Mutating a minibinder against an RNA 2',3'-cyclic phosphodiesterase

The target is the RNA 2',3'-cyclic phosphodiesterase of Chromohalobacter.

Target sequence: MSTTRRLFFAAWPDDALRERLASLASRLQHHCGGRTPVADNLHLTLGFIGNVPAAETASLQTLTERLTLPAGEWTLDRYGYFRKPRLAWLGGPPTPTLNLWHARLDDALKASGRPLPDWHDYRPHITLLRHAEKAPPATLEAPEWAWPLTRLTLVESILDGTRPVYRVLAECPATPASY

Starting binder sequence: QASPEFRRILRELEDLPEDALYELAAEIGASDPAAGAQFHAMIFGEADEEEMTPEIQEIFQAFLKALFARLRRR

Structure prediction before any mutation:
Amino acid sequence: MSTTRRLFFAAWPDDALRERLASLASRLQHHCGGRTPVADNLHLTLGFIGNVPAAETASLQTLTERLTLPAGEWTLDRYGYFRKPRLAWLGGPPTPTLNLWHARLDDALKASGRPLPDWHDYRPHITLLRHAEKAPPATLEAPEWAWPLTRLTLVESILDGTRPVYRVLAECPATPASY
Amino acid sequence: QASPEFRRILRELEDLPEDALYELAAEIGASDPAAGAQFHAMIFGEADEEEMTPEIQEIFQAFLKALFARLRRR
């Protein structure tokens, strides 16, 4: 009997964007080394709870379903590299919509007794390579791709051997902007 | 001025999945919110382990050692 589940919040690319990201990861691998993630695992992390007692899963599903989040867009337009964990990524500056998603999620989690650590210098990103040997070259042209922010999901991370398996447990569809 | 022991343990971060790094930041933050934020900034930002106080280094070492002990037990 499992007593804990590893939970986090994520947004997911649509099929067309997923294919472009997977293809880019393969090309970036030639420059940086490392390993690409499974294409279906490509995501944007919005918050990470960590290990949660299994009995508390339903309350987090309800919390997720009751969030109110505006729809919006994020633009992927720059490469990055986190040197310590050796992660190469594609990202872009946070937008007001993305910051609002993070803030509303954090407020809801605080109210339920699960504050997130302060993401002091928020750098939204999609990890394209793990164990990258070096940063993407500064001369490598980045794309300029739109990421529609249309839903936020509660996700279980199952670490089976060397790669995670992700299961969506609940979602909050974003609402189009209204005056 | 990271200690030799701290530097050795930090090199093992390369072996961890990204989710485990996020989880570790959350675990540290539940115990010490400032330390959790510093860990997050070291992993996903610009913070340099050489600029961390000995107290912060000890906190990170304790959590990292506990994590690796859990992973070895399978």

All structures and binding effects described here were computed, and none was measured.

The first design changed binder glutamate 27 to threonine. In the starting binder, which served as the baseline, Glu27 in helix 2 only grazed target Asn51. The predicted interface after this mutation was less stable. Thr27 made no lasting contact, and binder Arg70 now sat near the like-charged target Arg6. The glutamate may have offset that positive charge, and threonine is also less suited to a helix.

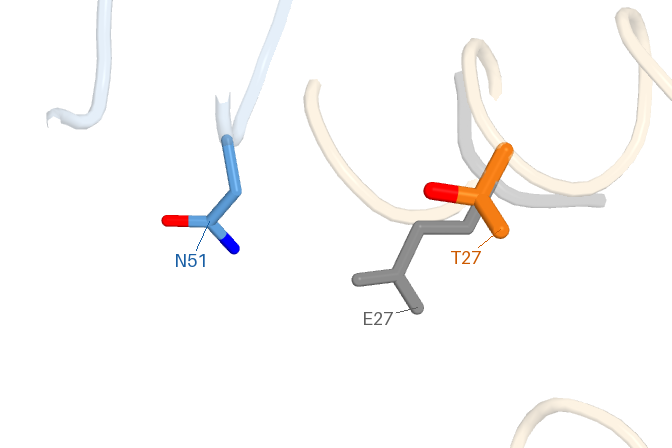
Glutamate 27 to threonine near target Asn51, with the old side chain in gray, the new one in orange and the target in blue. Throughout, dashed lines are the polar contacts of just the one model drawn; the discussion ignores those that don't recur across predictions.

The next design changed aspartate 19 to leucine. Asp19, in helix 2, lay against target Phe48 and Tyr166 and hydrogen-bonded to Ser157 and Tyr166. Once this mutation was made, the modelled interaction was weakened. Leu19 touched target Phe8, Phe48 and Tyr166, and binder Glu14 gained contact with target His131, but the hydrogen bonds at position 19 were gone. Despite its aromatic lining, this site seems to favor a side chain that can pair with hydroxyl groups.

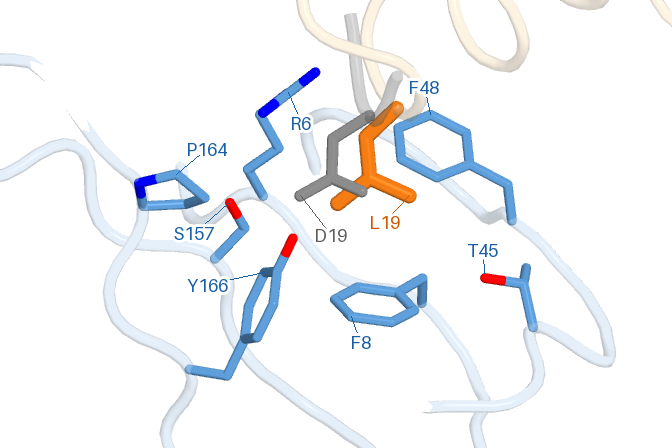
Aspartate 19 to leucine among target Phe8, Phe48, Ser157 and Tyr166.

Another design combined glutamate 27 to isoleucine, histidine 40 to aspartate and phenylalanine 44 to leucine. Glu27 brushed target Asn51, while in helix 3, His40 touched and hydrogen-bonded to target Trp119 and Phe44 rested on target Phe82. Predicted affinity fell far below the baseline. The binder could not be placed reliably, so its new contacts were unknown. Removing rings that met target aromatics may have been costly, but no single mutation could be blamed.

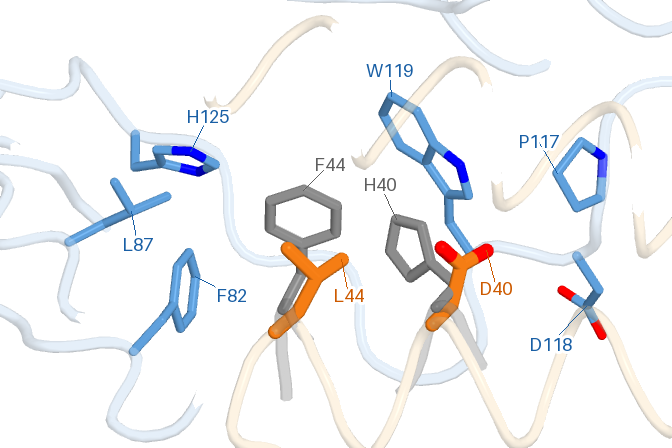
Histidine 40 to aspartate and phenylalanine 44 to leucine, overlaid on the baseline pose near target Phe82, Trp119 and His125.

Glutamate 49 to tyrosine was then tried alone. Glu49, in the loop after helix 3, lay along target Lys84 and formed a salt bridge with it. This mutation was expected to weaken the complex greatly. Tyr49 found no stable partner on the target, which suggests that the negative charge was what held this position against the lysine.

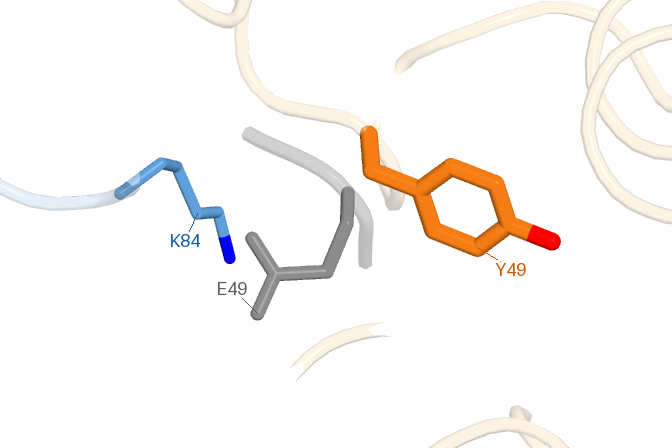
Glutamate 49 to tyrosine beside target Lys84.

The following design changed glutamate 18 to tyrosine, glutamate 23 to asparagine and phenylalanine 44 to glutamate. Glu18, in helix 2, touched target Leu87 and hydrogen-bonded to His125 and Thr127. Glu23 formed a salt bridge with target Arg6, touched Phe48 and hydrogen-bonded to Asn51, while Phe44 met target Phe82. The computed interface was far less stable, and no trustworthy binding arrangement emerged. Lost polar pairings and a new charge at an aromatic contact could each have contributed.

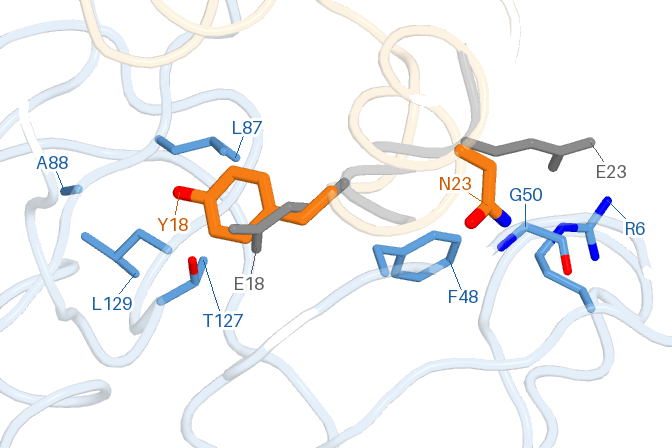
Glutamate 18 to tyrosine and glutamate 23 to asparagine, overlaid on the baseline pose near target Arg6, Phe48, Leu87 and Thr127.

Next came leucine 10 to isoleucine, aspartate 19 to glycine and isoleucine 43 to leucine. Leu10 in helix 1 lightly touched target Lys84, Asp19 bonded to target Ser157 and Tyr166, and Ile43 in helix 3 leaned on target Pro85. With these mutations, the predicted interaction was severely undermined and the binder's position was uncertain. Glycine is a reasonable suspect, since it cannot make the aspartate's hydrogen bonds and tends to loosen helices, but it was not tested alone.

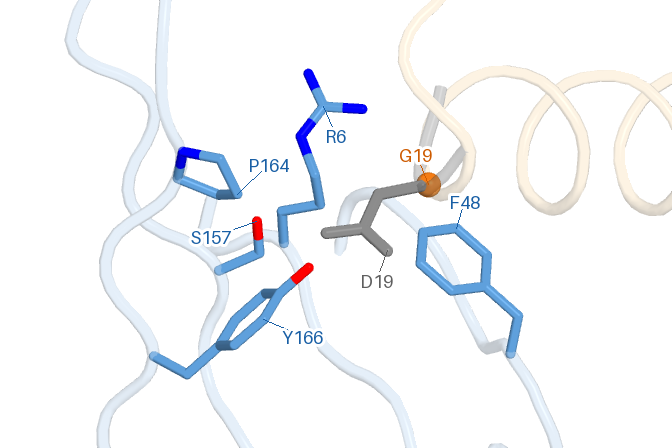
Aspartate 19 to glycine near target Phe48, Ser157 and Tyr166.

A design in helix 2 changed leucine 21 to phenylalanine, glutamate 23 to aspartate and alanine 26 to leucine. Leu21 contacted target Pro85, Glu23 engaged target Arg6, Phe48 and Asn51, and Ala26 just reached target Phe48, Ile49 and Pro117. Relative to the baseline, computed affinity dropped steeply. Phe21 still met Pro85, Leu26 sat more firmly against the alanine's neighbors, and Asp23 kept the salt bridge but lost the bond to Asn51. Binder Asp19 left target Tyr166 and paired with Arg6, while binder Asp15 and Ile43 picked up target His131 and Lys84, respectively. The added contacts apparently did not make up for the disturbed hydrogen bonds.

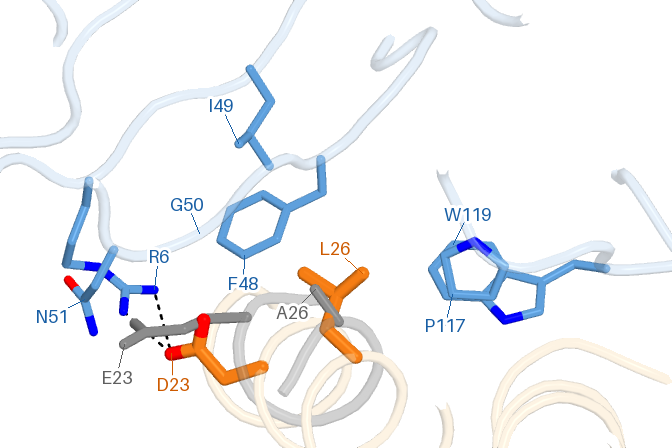
Glutamate 23 to aspartate and alanine 26 to leucine near target Arg6, Phe48, Ile49, Asn51 and Pro117.

Glutamate 18 to leucine followed, at the residue that touched target Leu87 and hydrogen-bonded to His125 and Thr127. The complex was expected to be much weaker as a result. This mutation alone left the binder without a dependable placement. Leucine, like the earlier tyrosine, lacks a carboxylate, so that group's hydrogen bonds to the target strand probably anchored the binder.

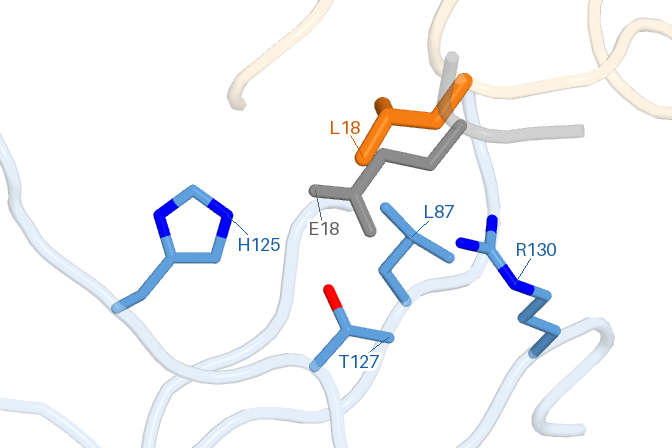
Glutamate 18 to leucine among target Leu87, His125, Thr127 and Arg130.

The next design changed alanine 26 to isoleucine, where the alanine had skimmed target Phe48, Ile49 and Pro117. The modelled interface was about as stable as before, and the baseline was kept. Ile26 pressed against target Phe48 and Trp119, and binder Ala25 also reached Trp119. However, binder Tyr22 lost its contact with that tryptophan, His40 lost its hydrogen bond to it, and Glu23 drew away from Phe48. The extra bulk seems to have traded old contacts for new ones.

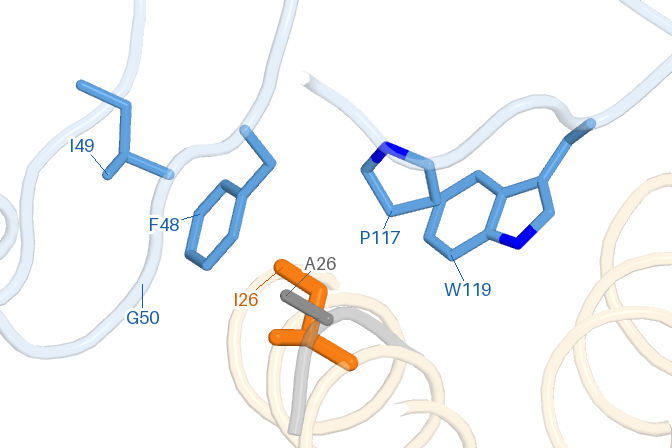
Alanine 26 to isoleucine near target Phe48, Ile49, Pro117 and Trp119.

In helix 1, glutamate 14 to proline was tried. Glu14 lay against target Arg86 in a salt bridge, and its backbone hydrogen-bonded to target His131. Once proline was in place, the predicted interaction was strengthened, and this design became the baseline. Pro14 nestled against target Pro85 and Arg86, with backbone hydrogen bonds to Arg130 and His131, while binder Leu21 lost contact with Pro85. Near the end of the helix, the rigid ring may have held the backbone in a shape suited to the target loop, outweighing the lost salt bridge.

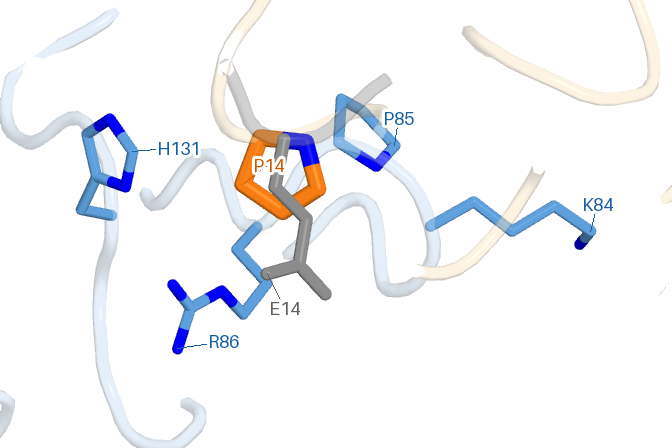
Glutamate 14 to proline beside target Pro85, Arg86 and His131.

On that baseline, a design changed methionine 42 to leucine, glycine 45 to serine and glutamate 46 to asparagine. Met42 in helix 3 touched target Lys84. In the following loop, Gly45 made only faint contact with target Phe82, Asp121 and Arg123, and Glu46 formed a salt bridge with Arg123. Predicted affinity increased, and all three mutations joined Pro14 in the baseline. Leu42 kept the contact with Lys84. Ser45 hydrogen-bonded to the backbone of Asp121 and, through its own backbone, to Arg123. Asn46 lay against target Phe82 and Arg83 and bonded to the backbone of Tyr81 and Arg83, although binder Glu49 lost a salt bridge to Arg83. Short polar side chains probably suited the exposed target backbone here, but the gain could be credited only to the set.

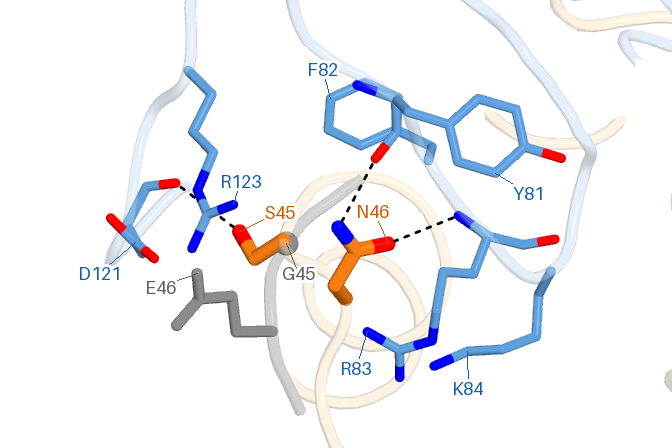
Glycine 45 to serine and glutamate 46 to asparagine among target Tyr81, Phe82, Arg83, Asp121 and Arg123.

Glutamate 23 to glutamine, alanine 26 to leucine and leucine 67 to arginine came next. Glu23 engaged target Arg6, Phe48, Gly50 and Asn51, Ala26 lightly met target Phe48, Ile49 and Pro117, and Leu67 in helix 4 had no regular contact with the target. These mutations were expected to weaken the complex. Gln23 lost the salt bridge but bonded to the backbone of Asn51, Leu26 met target Phe48, Pro117 and Trp119, and Arg67 remained out of contact. Among other shifts, binder Leu13 slipped off target Lys84, and Pro14 off Pro85 and Arg86. Arginine may have disturbed the binder's own fold and moved helix 1, though it was not tested separately.

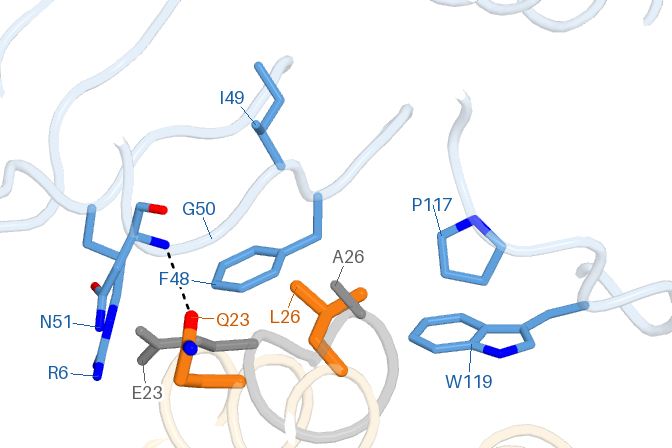
Glutamate 23 to glutamine and alanine 26 to leucine near target Arg6, Phe48, Asn51 and Trp119.

Another design joined glutamate 23 to glutamine and alanine 26 to leucine with isoleucine 43 to valine, at the residue resting on target Pro85. The predicted interface was roughly as stable as the baseline, which stayed in place. Gln23 again bonded to the backbone of target Asn51, Leu26 met target Phe48, Pro117 and Trp119, and both Val43 and binder Leu21 touched Pro85. Binder Tyr22 and His40 lost interactions with Trp119, and Ala37 left target Asp118. As with isoleucine at position 26, gains and losses appeared to cancel.

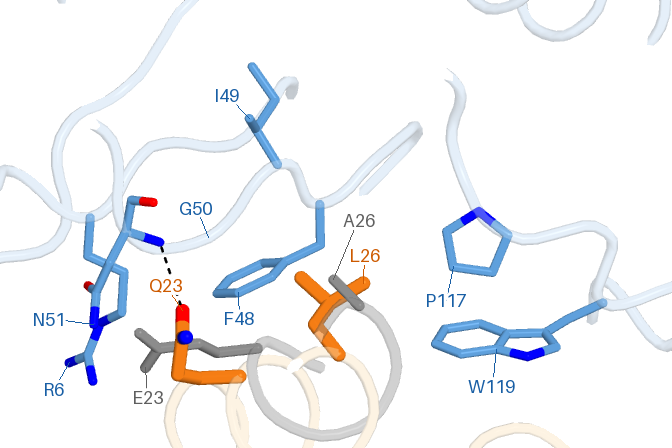
Glutamate 23 to glutamine and alanine 26 to leucine near target Gly50, Asn51, Pro117 and Trp119.

Glutamate 23 to glutamine and alanine 26 to leucine were also combined with alanine 20 to aspartate, at a helix 2 position with no consistent target partner. With these in place, the modelled interaction was essentially preserved, and the baseline did not change. Asp20 formed a salt bridge with target Arg6, perhaps standing in for Glu23. Gln23 bonded to the backbone of target Asn51, and Leu26 touched target Phe48 and Pro117. Binder Ala25 and Ala37 reached target Trp119, but Tyr22 left it and Asp19 lost target Tyr166, which may explain the lack of a net gain.

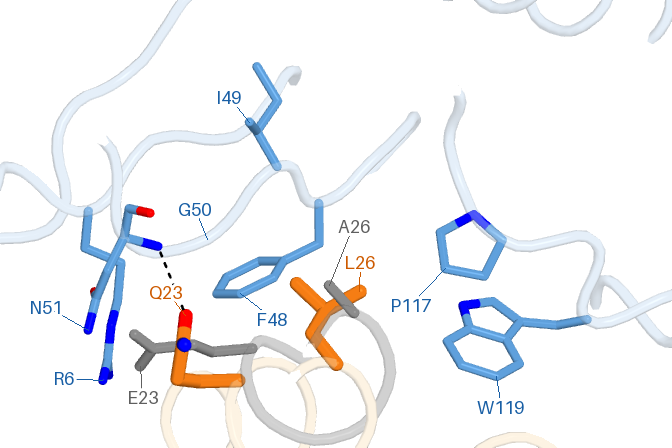
Glutamate 23 to glutamine and alanine 26 to leucine near target Arg6, Phe48, Asn51 and Pro117.

A further design changed leucine 13 to asparagine, alanine 47 to phenylalanine and glutamate 49 to leucine. All three original residues met target Lys84: Leu13 by nonpolar contact, Ala47 by a backbone hydrogen bond and Glu49 by a salt bridge. Computed affinity decreased sharply, and the binder could not be positioned with confidence. Losing the charge at position 49 fit the earlier tyrosine result, although the other mutations may have added to the damage.

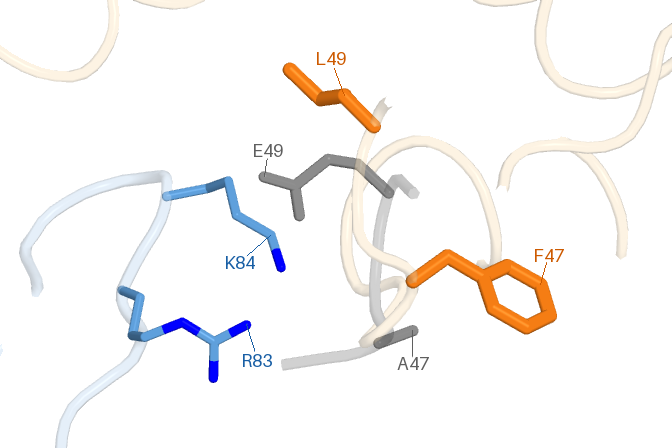
Alanine 47 to phenylalanine and glutamate 49 to leucine, overlaid on the baseline pose beside target Arg83 and Lys84.

The best design overall carried glutamate 14 to proline, methionine 42 to leucine, glycine 45 to serine and glutamate 46 to asparagine. Its interface was modelled with confidence, and it was predicted to bind far better than the starting binder.

Final binder sequence: QASPEFRRILRELPDLPEDALYELAAEIGASDPAAGAQFHALIFSNADEEEMTPEIQEIFQAFLKALFARLRRR

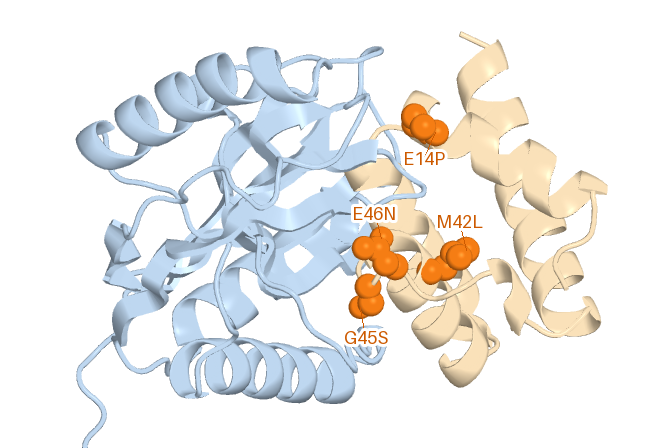
The final complex, with the target in pale blue, the binder in pale orange and the mutated side chains as orange spheres.

Against this target, the predictions favor well-placed carboxylates: binder Glu18 for target His125 and Thr127, Asp19 for Ser157 and Tyr166, and Glu49 for Lys84. They also favor proline at binder position 14 against the target's Pro85 loop and, as a set, Leu42 with the short, polar Ser45 and Asn46 that bond to the target backbone. With less direct evidence, they support keeping Glu23 near target Arg6 and the rings of Tyr22, His40 and Phe44 against target Phe48, Trp119 and Phe82. They argue against replacing the acids at binder positions 18, 19 and 49 with leucine or tyrosine, or Glu27 with threonine, and they show no net benefit from a larger hydrophobic side chain at position 26.